# Fitting a minibinder to a Streptomyces endonuclease

The target is a DNA/RNA non-specific endonuclease from Streptomyces, possibly one domain of it, and the binder is a helical miniprotein of 66 residues.

Target sequence: MPGYRDLPSGNRARGHLIGFAMGGSNKDTRNFVPMYQTANDRMFKKAEKVVVDSIKSGGCQFVQVSPVYGDPDSAIPTKLRFFSFGTEEVRCEFDNNLKATYKCW

Starting binder: SYEKEIKKSFAEIKKSLKKSKMPKEKRDMLIARLDAMSKSKDPEKREFAEEINKNADELKKLIKKQ

The two are predicted to dock like this:
């Protein structure tokens, strides 16, 4: 994974890009980007869990996770945009750094 | 106007949902939520509608894969 080894030792994660999830009948399609572990954990707690719980309850969710590359020479995205529409509506942005600052609307 | 663009995008997404192989109950629910959102005056719903518009092409691709 390009950029993974450039993350601080002890704070590295493979963040999921999910371009699926109309519920039940589709396989997960996953691509991965390098993420700070703190940012990855924040994205799960604030956004992914909402989608996962919705699907487990029989819901239907479109999910788009989009990396934002603030440094064109880096394979590490500076933000992750999380958008989900369906049974639940989620729109968040997560800063991909140790502070893992974020915003949801 | 942005409102006209949103209406066009929502119509295209709804058309894709109607042609999809996803279960009728789920596609009908999504269509109803799009309709309610397009009619809502709630600023939060207006901003969410703008986000759907920006992602309309990707949403249509995923619907087609259903």
């Amino acid at each position: 994974m390009p950029g993974y080894r450039d993350l601080p030792s002890g704070n590295r994660a493979r963040g999921h890009l999910i371009g699926f999830a109309m519920g039940g009948s589709n396989k997960d399609t996953r691509n991965f980007v390098p993420m700070y572990q703190t940012a990855n954990d924040r994205m799960f707690k604030k956004a992914e869990k909402v989608v996962v719980d919705s699907i487990k309850s029989g819901g239907c969710q479109f999910v788009q996770v989009s990396p934002v590359y603030g440094d064109p020479d880096s394979a590490i995205p500076t933000k992750l945009r999380f958008f989900s529409f369906g049974t639940e509506e989620v729109r968040c942005e997560f800063d991909n750094n140790l502070k893992a600052t974020y915003k949801c609307w | 106007s942005y409102e006209k663009e949103i209406k066009k995008s929502f119509a295209e997404i709804k058309k894709s949902l109607k042609k999809s192989k996803m279960p009728k109950e789920k596609r009908d629910m999504l269509i109803a939520r799009l309709d309610a959102m397009s009619k809502s005056k709630d600023p939060e719903k207006r901003e969410f509608a703008e986000e759907i518009n920006k992602n309309a092409d990707e949403l249509k691709k995923l619907i087609k894969k259903q």

The site includes strands bearing the target's Phe62, Phe83 and Phe85, along with Gln64, Arg81 and Arg91. Nearby target loops contribute Phe20, Met22, Cys60, Gly86, Thr87 and Glu89. The binder faces them with its second and third helices.

All structures and outcomes here are computed from models of the interface, not measured. Each step makes one or more substitutions in the running best, initially the starting binder.

## Around the target's Phe85 and Phe62

Problem: What happens when binder Leu30, in the second helix, changes to Asp?

Solution: Predicted affinity decreases. Leu30 rests against the target's Phe85 and Gly86, whereas the Asp variant has no reliable placement. Burying a charge beside an aromatic ring is probably costly, and Leu30 stays.

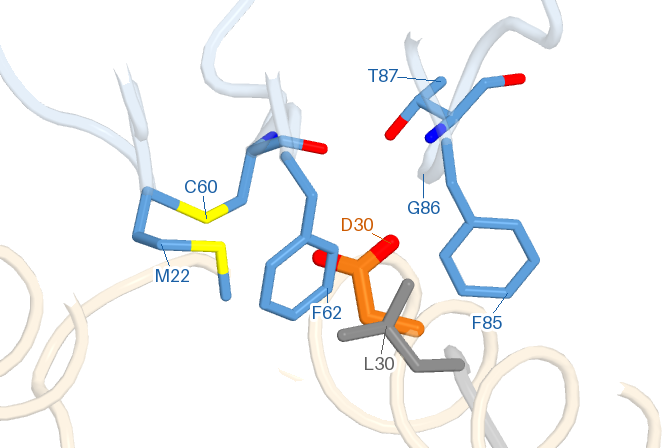
Binder Leu30 to Asp near target Phe85 and Gly86, with the old side chain gray, the new one orange and target residues blue. Dashes in these pictures mark polar contacts in a single prediction; only those that persist from model to model count as bonds in the text.

Problem: One turn along, how does binder Arg33 to Asn fare?

Solution: It underperforms in silico and is dropped. Arg33 lies against the target's Phe85 and Gly86, hydrogen bonds to the Gly86 backbone and forms a salt bridge with Glu89. The Asn complex is too uncertain to show which of these, if any, accounts for the decline.

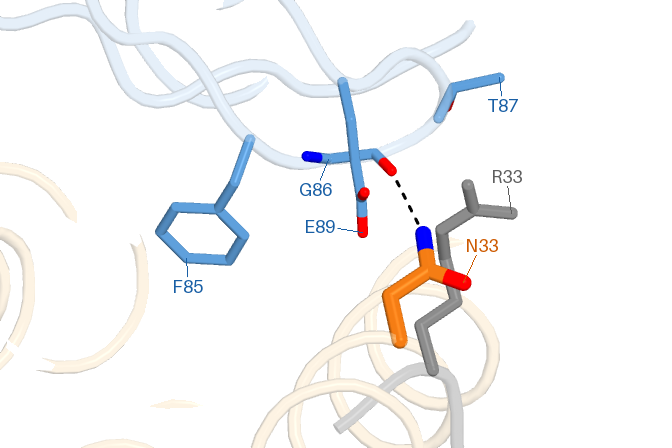
Binder Arg33 to Asn, with target Phe85, Gly86 and Glu89.

Problem: What about binder Leu30 to Pro together with Glu58 to Gln, in the third helix?

Solution: The pair is predicted to be deleterious and is discarded. No dependable binding arrangement emerges. Glu58 has no consistent target partner to lose, so suspicion falls on proline, which may distort the helix where Leu30 meets the target's Phe85 and Gly86. This step cannot separate the two.

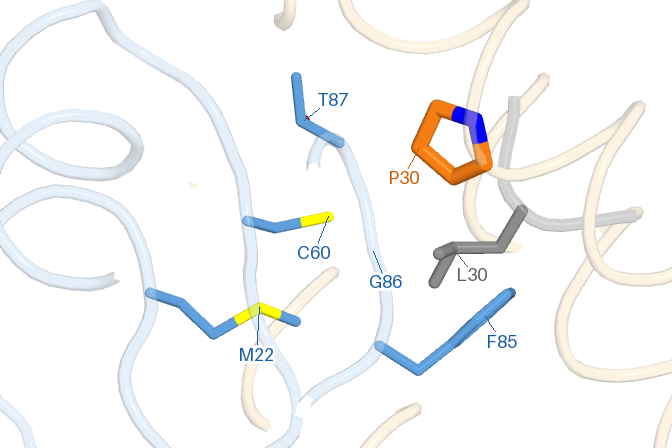
Binder Leu30 to Pro beside target Cys60, Phe85 and Gly86.

Problem: How does the third helix take binder Leu59 to Phe?

Solution: The variant is expected to be a weaker binder, so Leu59 stays. Leucine contacts the target's Phe62, but with phenylalanine the binder's position becomes uncertain. Both side chains are hydrophobic, which suggests that the ring's size or shape is the difficulty.

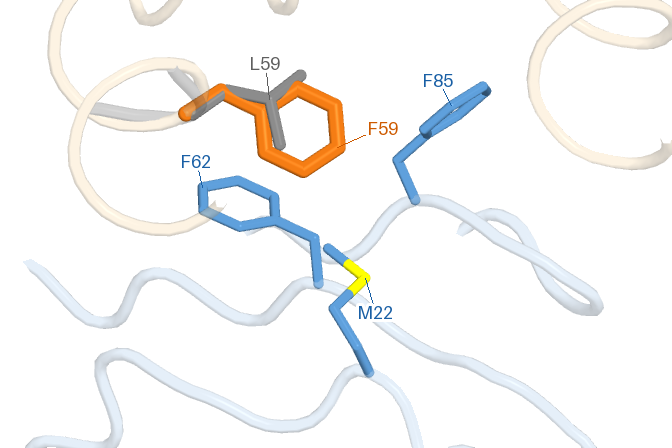
Binder Leu59 to Phe, overlaid on the earlier design's pose, near target Phe62 and Phe85.

Problem: What does binder Arg33 to Ser do?

Solution: It is predicted to be neutral, and the running best keeps Arg33. Serine gives up the target's Phe85 and Glu89 but still touches Gly86 and hydrogen bonds to its backbone. Binder Met29 also trades target Gly86 for Gly59 and Cys60. The salt bridge thus looks dispensable, and serine may fit this loop in a way asparagine does not.

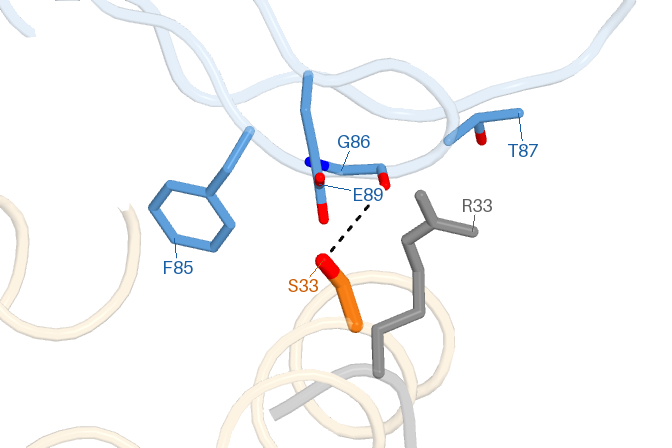
Binder Arg33 to Ser among target Phe85, Gly86, Thr87 and Glu89.

Problem: What follows from binder Leu30 to Ile?

Solution: Predicted affinity is about unchanged, and Leu30 remains. Isoleucine covers the same target residues, Phe85 and Gly86. The binder shifts, so that its Leu59 reaches the target's Phe85 while its Met37 loses that contact. Set beside Asp, this suggests that position 30 needs hydrophobic character more than one exact shape.

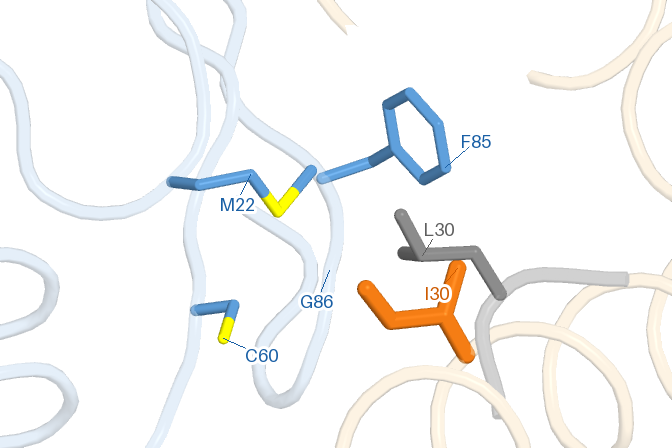
Binder Leu30 to Ile next to target Phe85 and Gly86.

## The rim and the aromatic patch

Problem: Early in the third helix, what is the effect of binder Glu44 to Lys?

Solution: Predicted affinity increases, and Lys44 joins the running best. Glu44 touches the target's Trp105, while lysine has no lasting partner. The gains appear elsewhere: binder Glu51 pairs with target Arg81, and binder Lys26 and Arg33 reach target Gly23 and Thr87, respectively. The benefit may be indirect, since contacts at position 44 do not explain it.

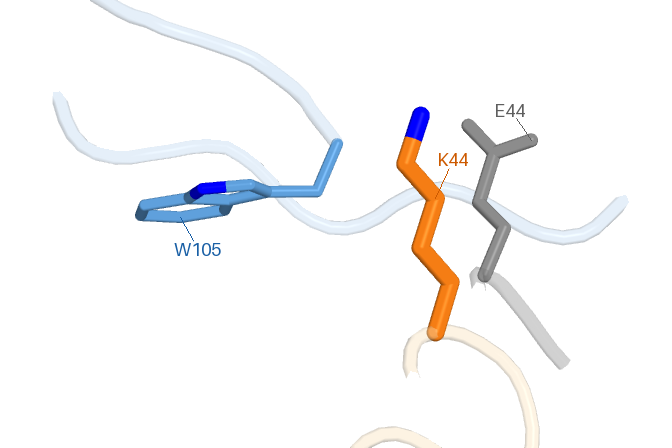
Binder Glu44 to Lys, with target Trp105.

Problem: How do binder Leu34 to Ser and Gln66 to Asn perform together?

Solution: They come out far behind in the prediction, and neither is kept. The binder cannot be placed with confidence. Its second-helix Leu34 normally sits against the target's Phe85, whereas its terminal Gln66 only grazes the target around Met22. Losing the leucine's hydrophobic surface is the likelier cause, though neither substitution is tested alone.

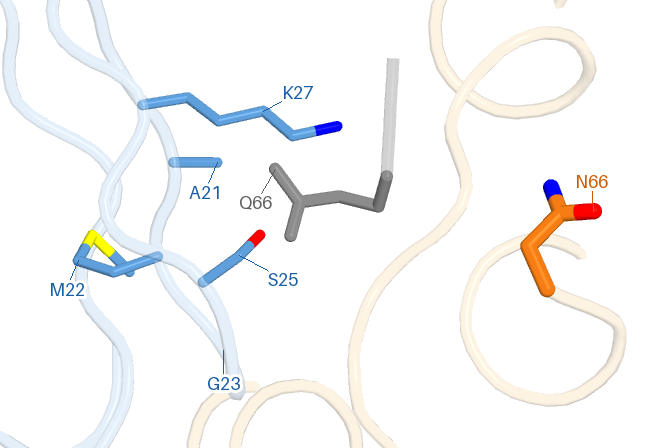
Binder Gln66 to Asn, overlaid on the earlier design's pose, near target Ala21, Met22, Ser25 and Lys27.

## The third helix along the target's strands

Problem: What comes of adding a hydroxyl with binder Phe48 to Tyr?

Solution: The two designs come out about level in the prediction, so Phe48 stays. Phenylalanine contacts the target's Phe83, Phe85, Glu89, Val90 and Arg91. Tyrosine retains Glu89 and Arg91 and hydrogen bonds to their backbones, but leaves the aromatic rings. The polar gains plausibly offset the lost packing.

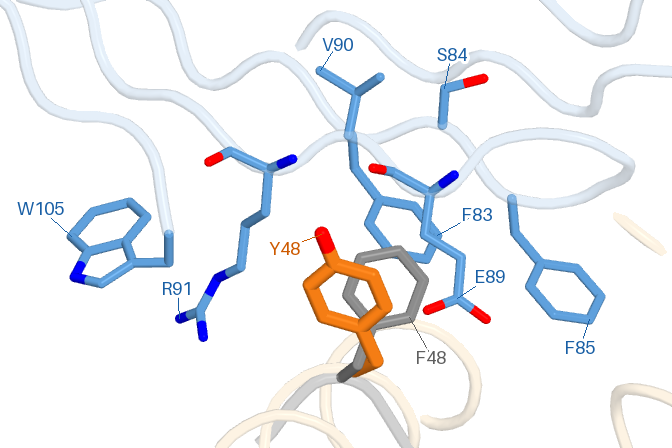
Binder Phe48 to Tyr amid target Phe83, Phe85, Glu89 and Arg91.

Problem: What does reversing a charge with binder Glu51 to Arg do?

Solution: The substitution is predicted to be deleterious and is left behind. Arginine still meets the target's Phe83, but the salt bridge to target Arg81 disappears. A positive side chain near that arginine probably replaces attraction with repulsion.

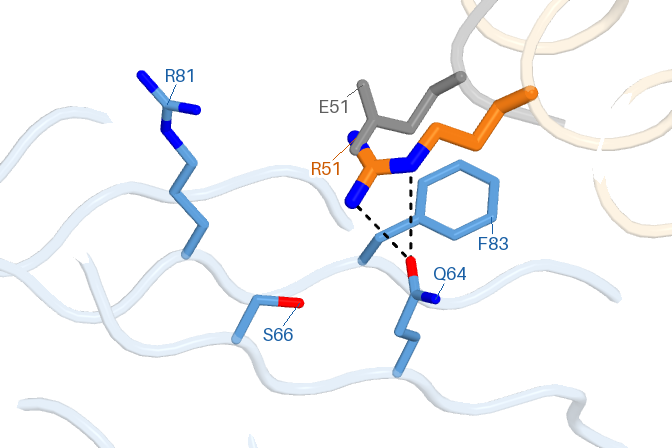
Binder Glu51 to Arg near target Arg81 and Phe83.

Problem: Next door, how does binder Ile52 to Leu compare?

Solution: It outperforms the running best in silico and is carried forward. Both isomers lie against the target's Phe83 and Phe85, but binder Glu51 now gains a salt bridge with target Arg91. Leucine branches farther from the backbone and generally suits helices better, which may help this segment settle against the strands.

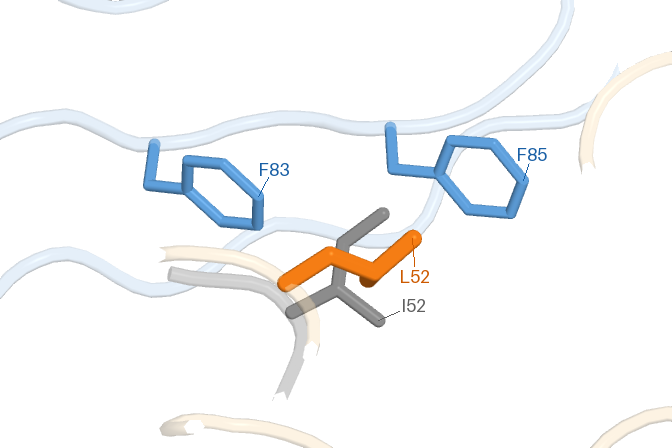
Binder Ile52 to Leu, with target Phe83 and Phe85.

Problem: Farther along the helix, what does binder Glu58 to Trp bring?

Solution: The predicted effect is neutral, and Glu58 is retained. Glutamate only brushes the target's Gln64, while tryptophan spreads across Phe62, Val63, Gln64 and Phe83. The contacts do not explain why this brings no gain, a reminder that a broader footprint need not improve a design.

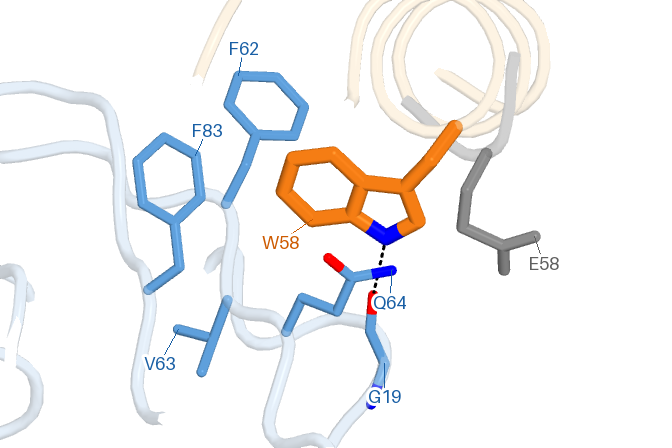
Binder Glu58 to Trp beside target Phe62, Val63, Gln64 and Phe83.

Problem: What if binder Glu47 changes to Tyr?

Solution: A weaker binder is expected, so Glu47 stays. Its salt bridge with the target's Arg91 gives way to a glancing contact, and binder Arg33 loses a hydrogen bond to the backbone of target Thr87. The ring appears to be a poor replacement for a complementary charge.

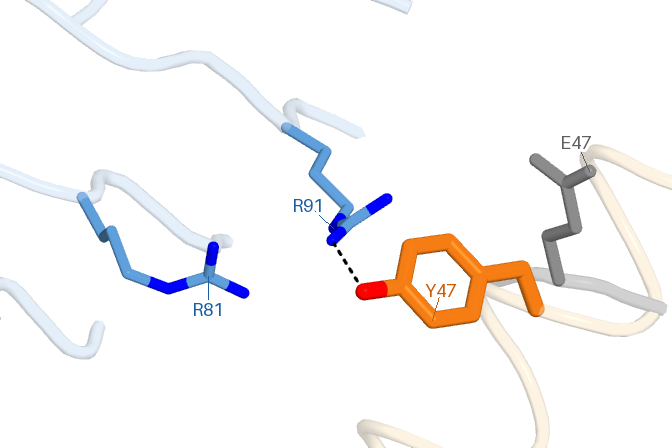
Binder Glu47 to Tyr near target Arg81 and Arg91.

Problem: How does binder Ser16 to Gln, in the first helix, fare alongside Phe48 to Gln?

Solution: Predicted affinity decreases sharply, and both are rejected. Position 16 has no regular target contact in either form. At 48, glutamine merely skims the target's Phe83 and Glu89, where phenylalanine engages those residues plus Phe85 and Arg91. The bridge from binder Glu51 to target Arg91 also goes. Loss of the ring is the likely cause, although an effect of Gln16 cannot be excluded.

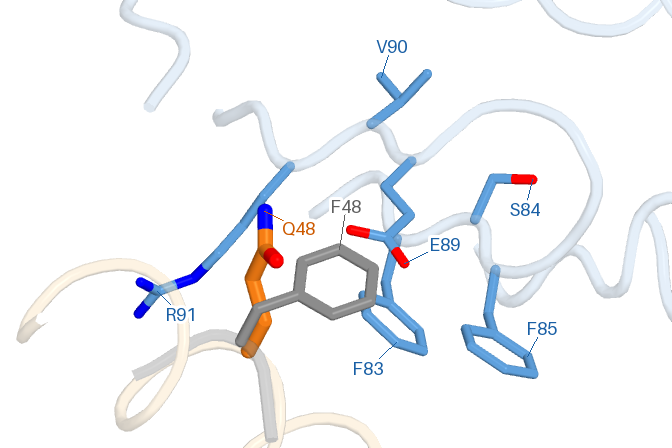
Binder Phe48 to Gln among target Phe83, Phe85, Glu89 and Arg91.

## Where strands meet loops

Problem: What results from binder Asn55 to Tyr with Leu62 to Val, both in the third helix?

Solution: The combination is predicted to be beneficial and becomes the running best. Asn55 touches the target's Phe62, and tyrosine extends that reach to Gln64 and Phe83. The binder's smaller Val62 keeps target Phe20 and Phe62 but lets go of Gly19. Wider aromatic coverage may help, but the credit belongs to the pair.

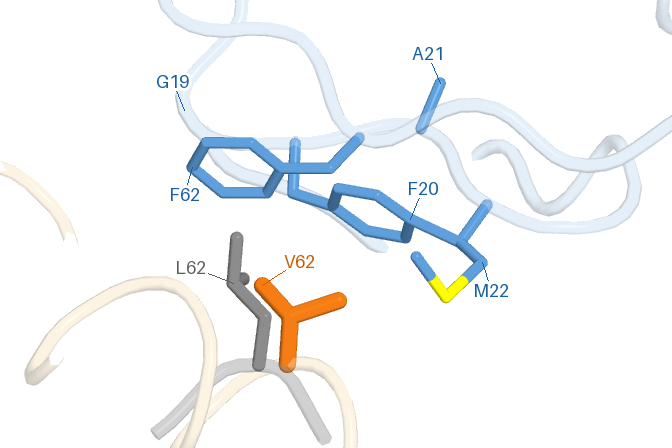
Binder Leu62 to Val beside target Gly19, Phe20 and Phe62.

Problem: What happens with binder Met22 to Arg and Lys45 to Leu?

Solution: This variant underperforms by a wide margin in silico and is set aside. The binder's Met22, in a loop, contacts the target's own Met22, and binder Lys45, in the third helix, pairs with target Glu89. With both replaced, no trustworthy complex emerges. Charging a hydrophobic contact, removing a salt bridge or both could be responsible.

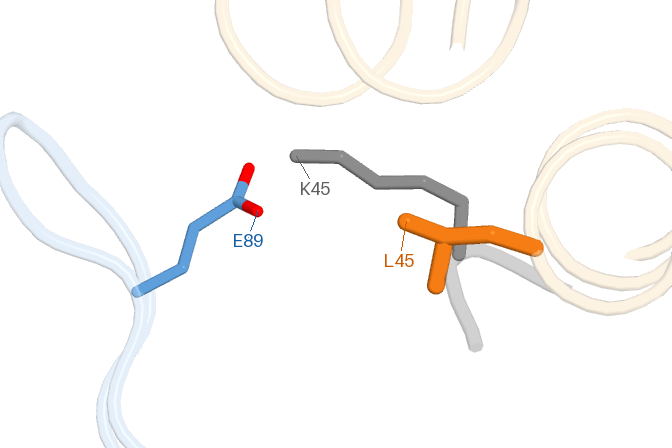
Binder Lys45 to Leu, overlaid on the earlier design's pose, with target Glu89.

## What the target wants from a binder

The best design overall carries Glu44 to Lys, Ile52 to Leu, Asn55 to Tyr and Leu62 to Val. It comes out far ahead of the start in the prediction, with a confidently modelled interface.

Final binder: SYEKEIKKSFAEIKKSLKKSKMPKEKRDMLIARLDAMSKSKDPKKREFAEELNKYADELKKVIKKQ

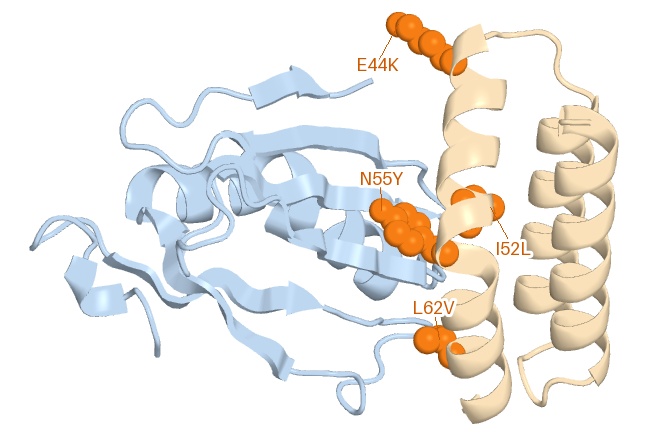
The whole final complex, with the target pale blue, the binder pale orange and side chains that differ from the start as orange spheres.

The predictions favor hydrophobic cover for the target's Phe62, Phe83 and Phe85, supplied by binder Leu30, Leu34, Met37, Phe48, Leu52, Tyr55, Leu59 and Val62. Shape matters within that patch: leucine is preferred to isoleucine at 52 and to phenylalanine at 59, while 30 tolerates isoleucine and 48 tolerates tyrosine.

Around the patch, they favor acidic side chains at binder positions 47 and 51, facing the target's Arg91 and Arg81, and lysine over glutamate at binder position 44. Binder Lys45 supplies a partner for target Glu89. Binder position 33 accepts arginine or serine, both of which hydrogen bond to the backbone of target Gly86.

They disfavor Asp30, Asn33, Tyr47 and Arg51 in the binder. Paired substitutions also caution, less specifically, against proline in the second helix, against small or flexible polar replacements for Leu34 and Phe48, and against giving up binder Met22 and Lys45 together.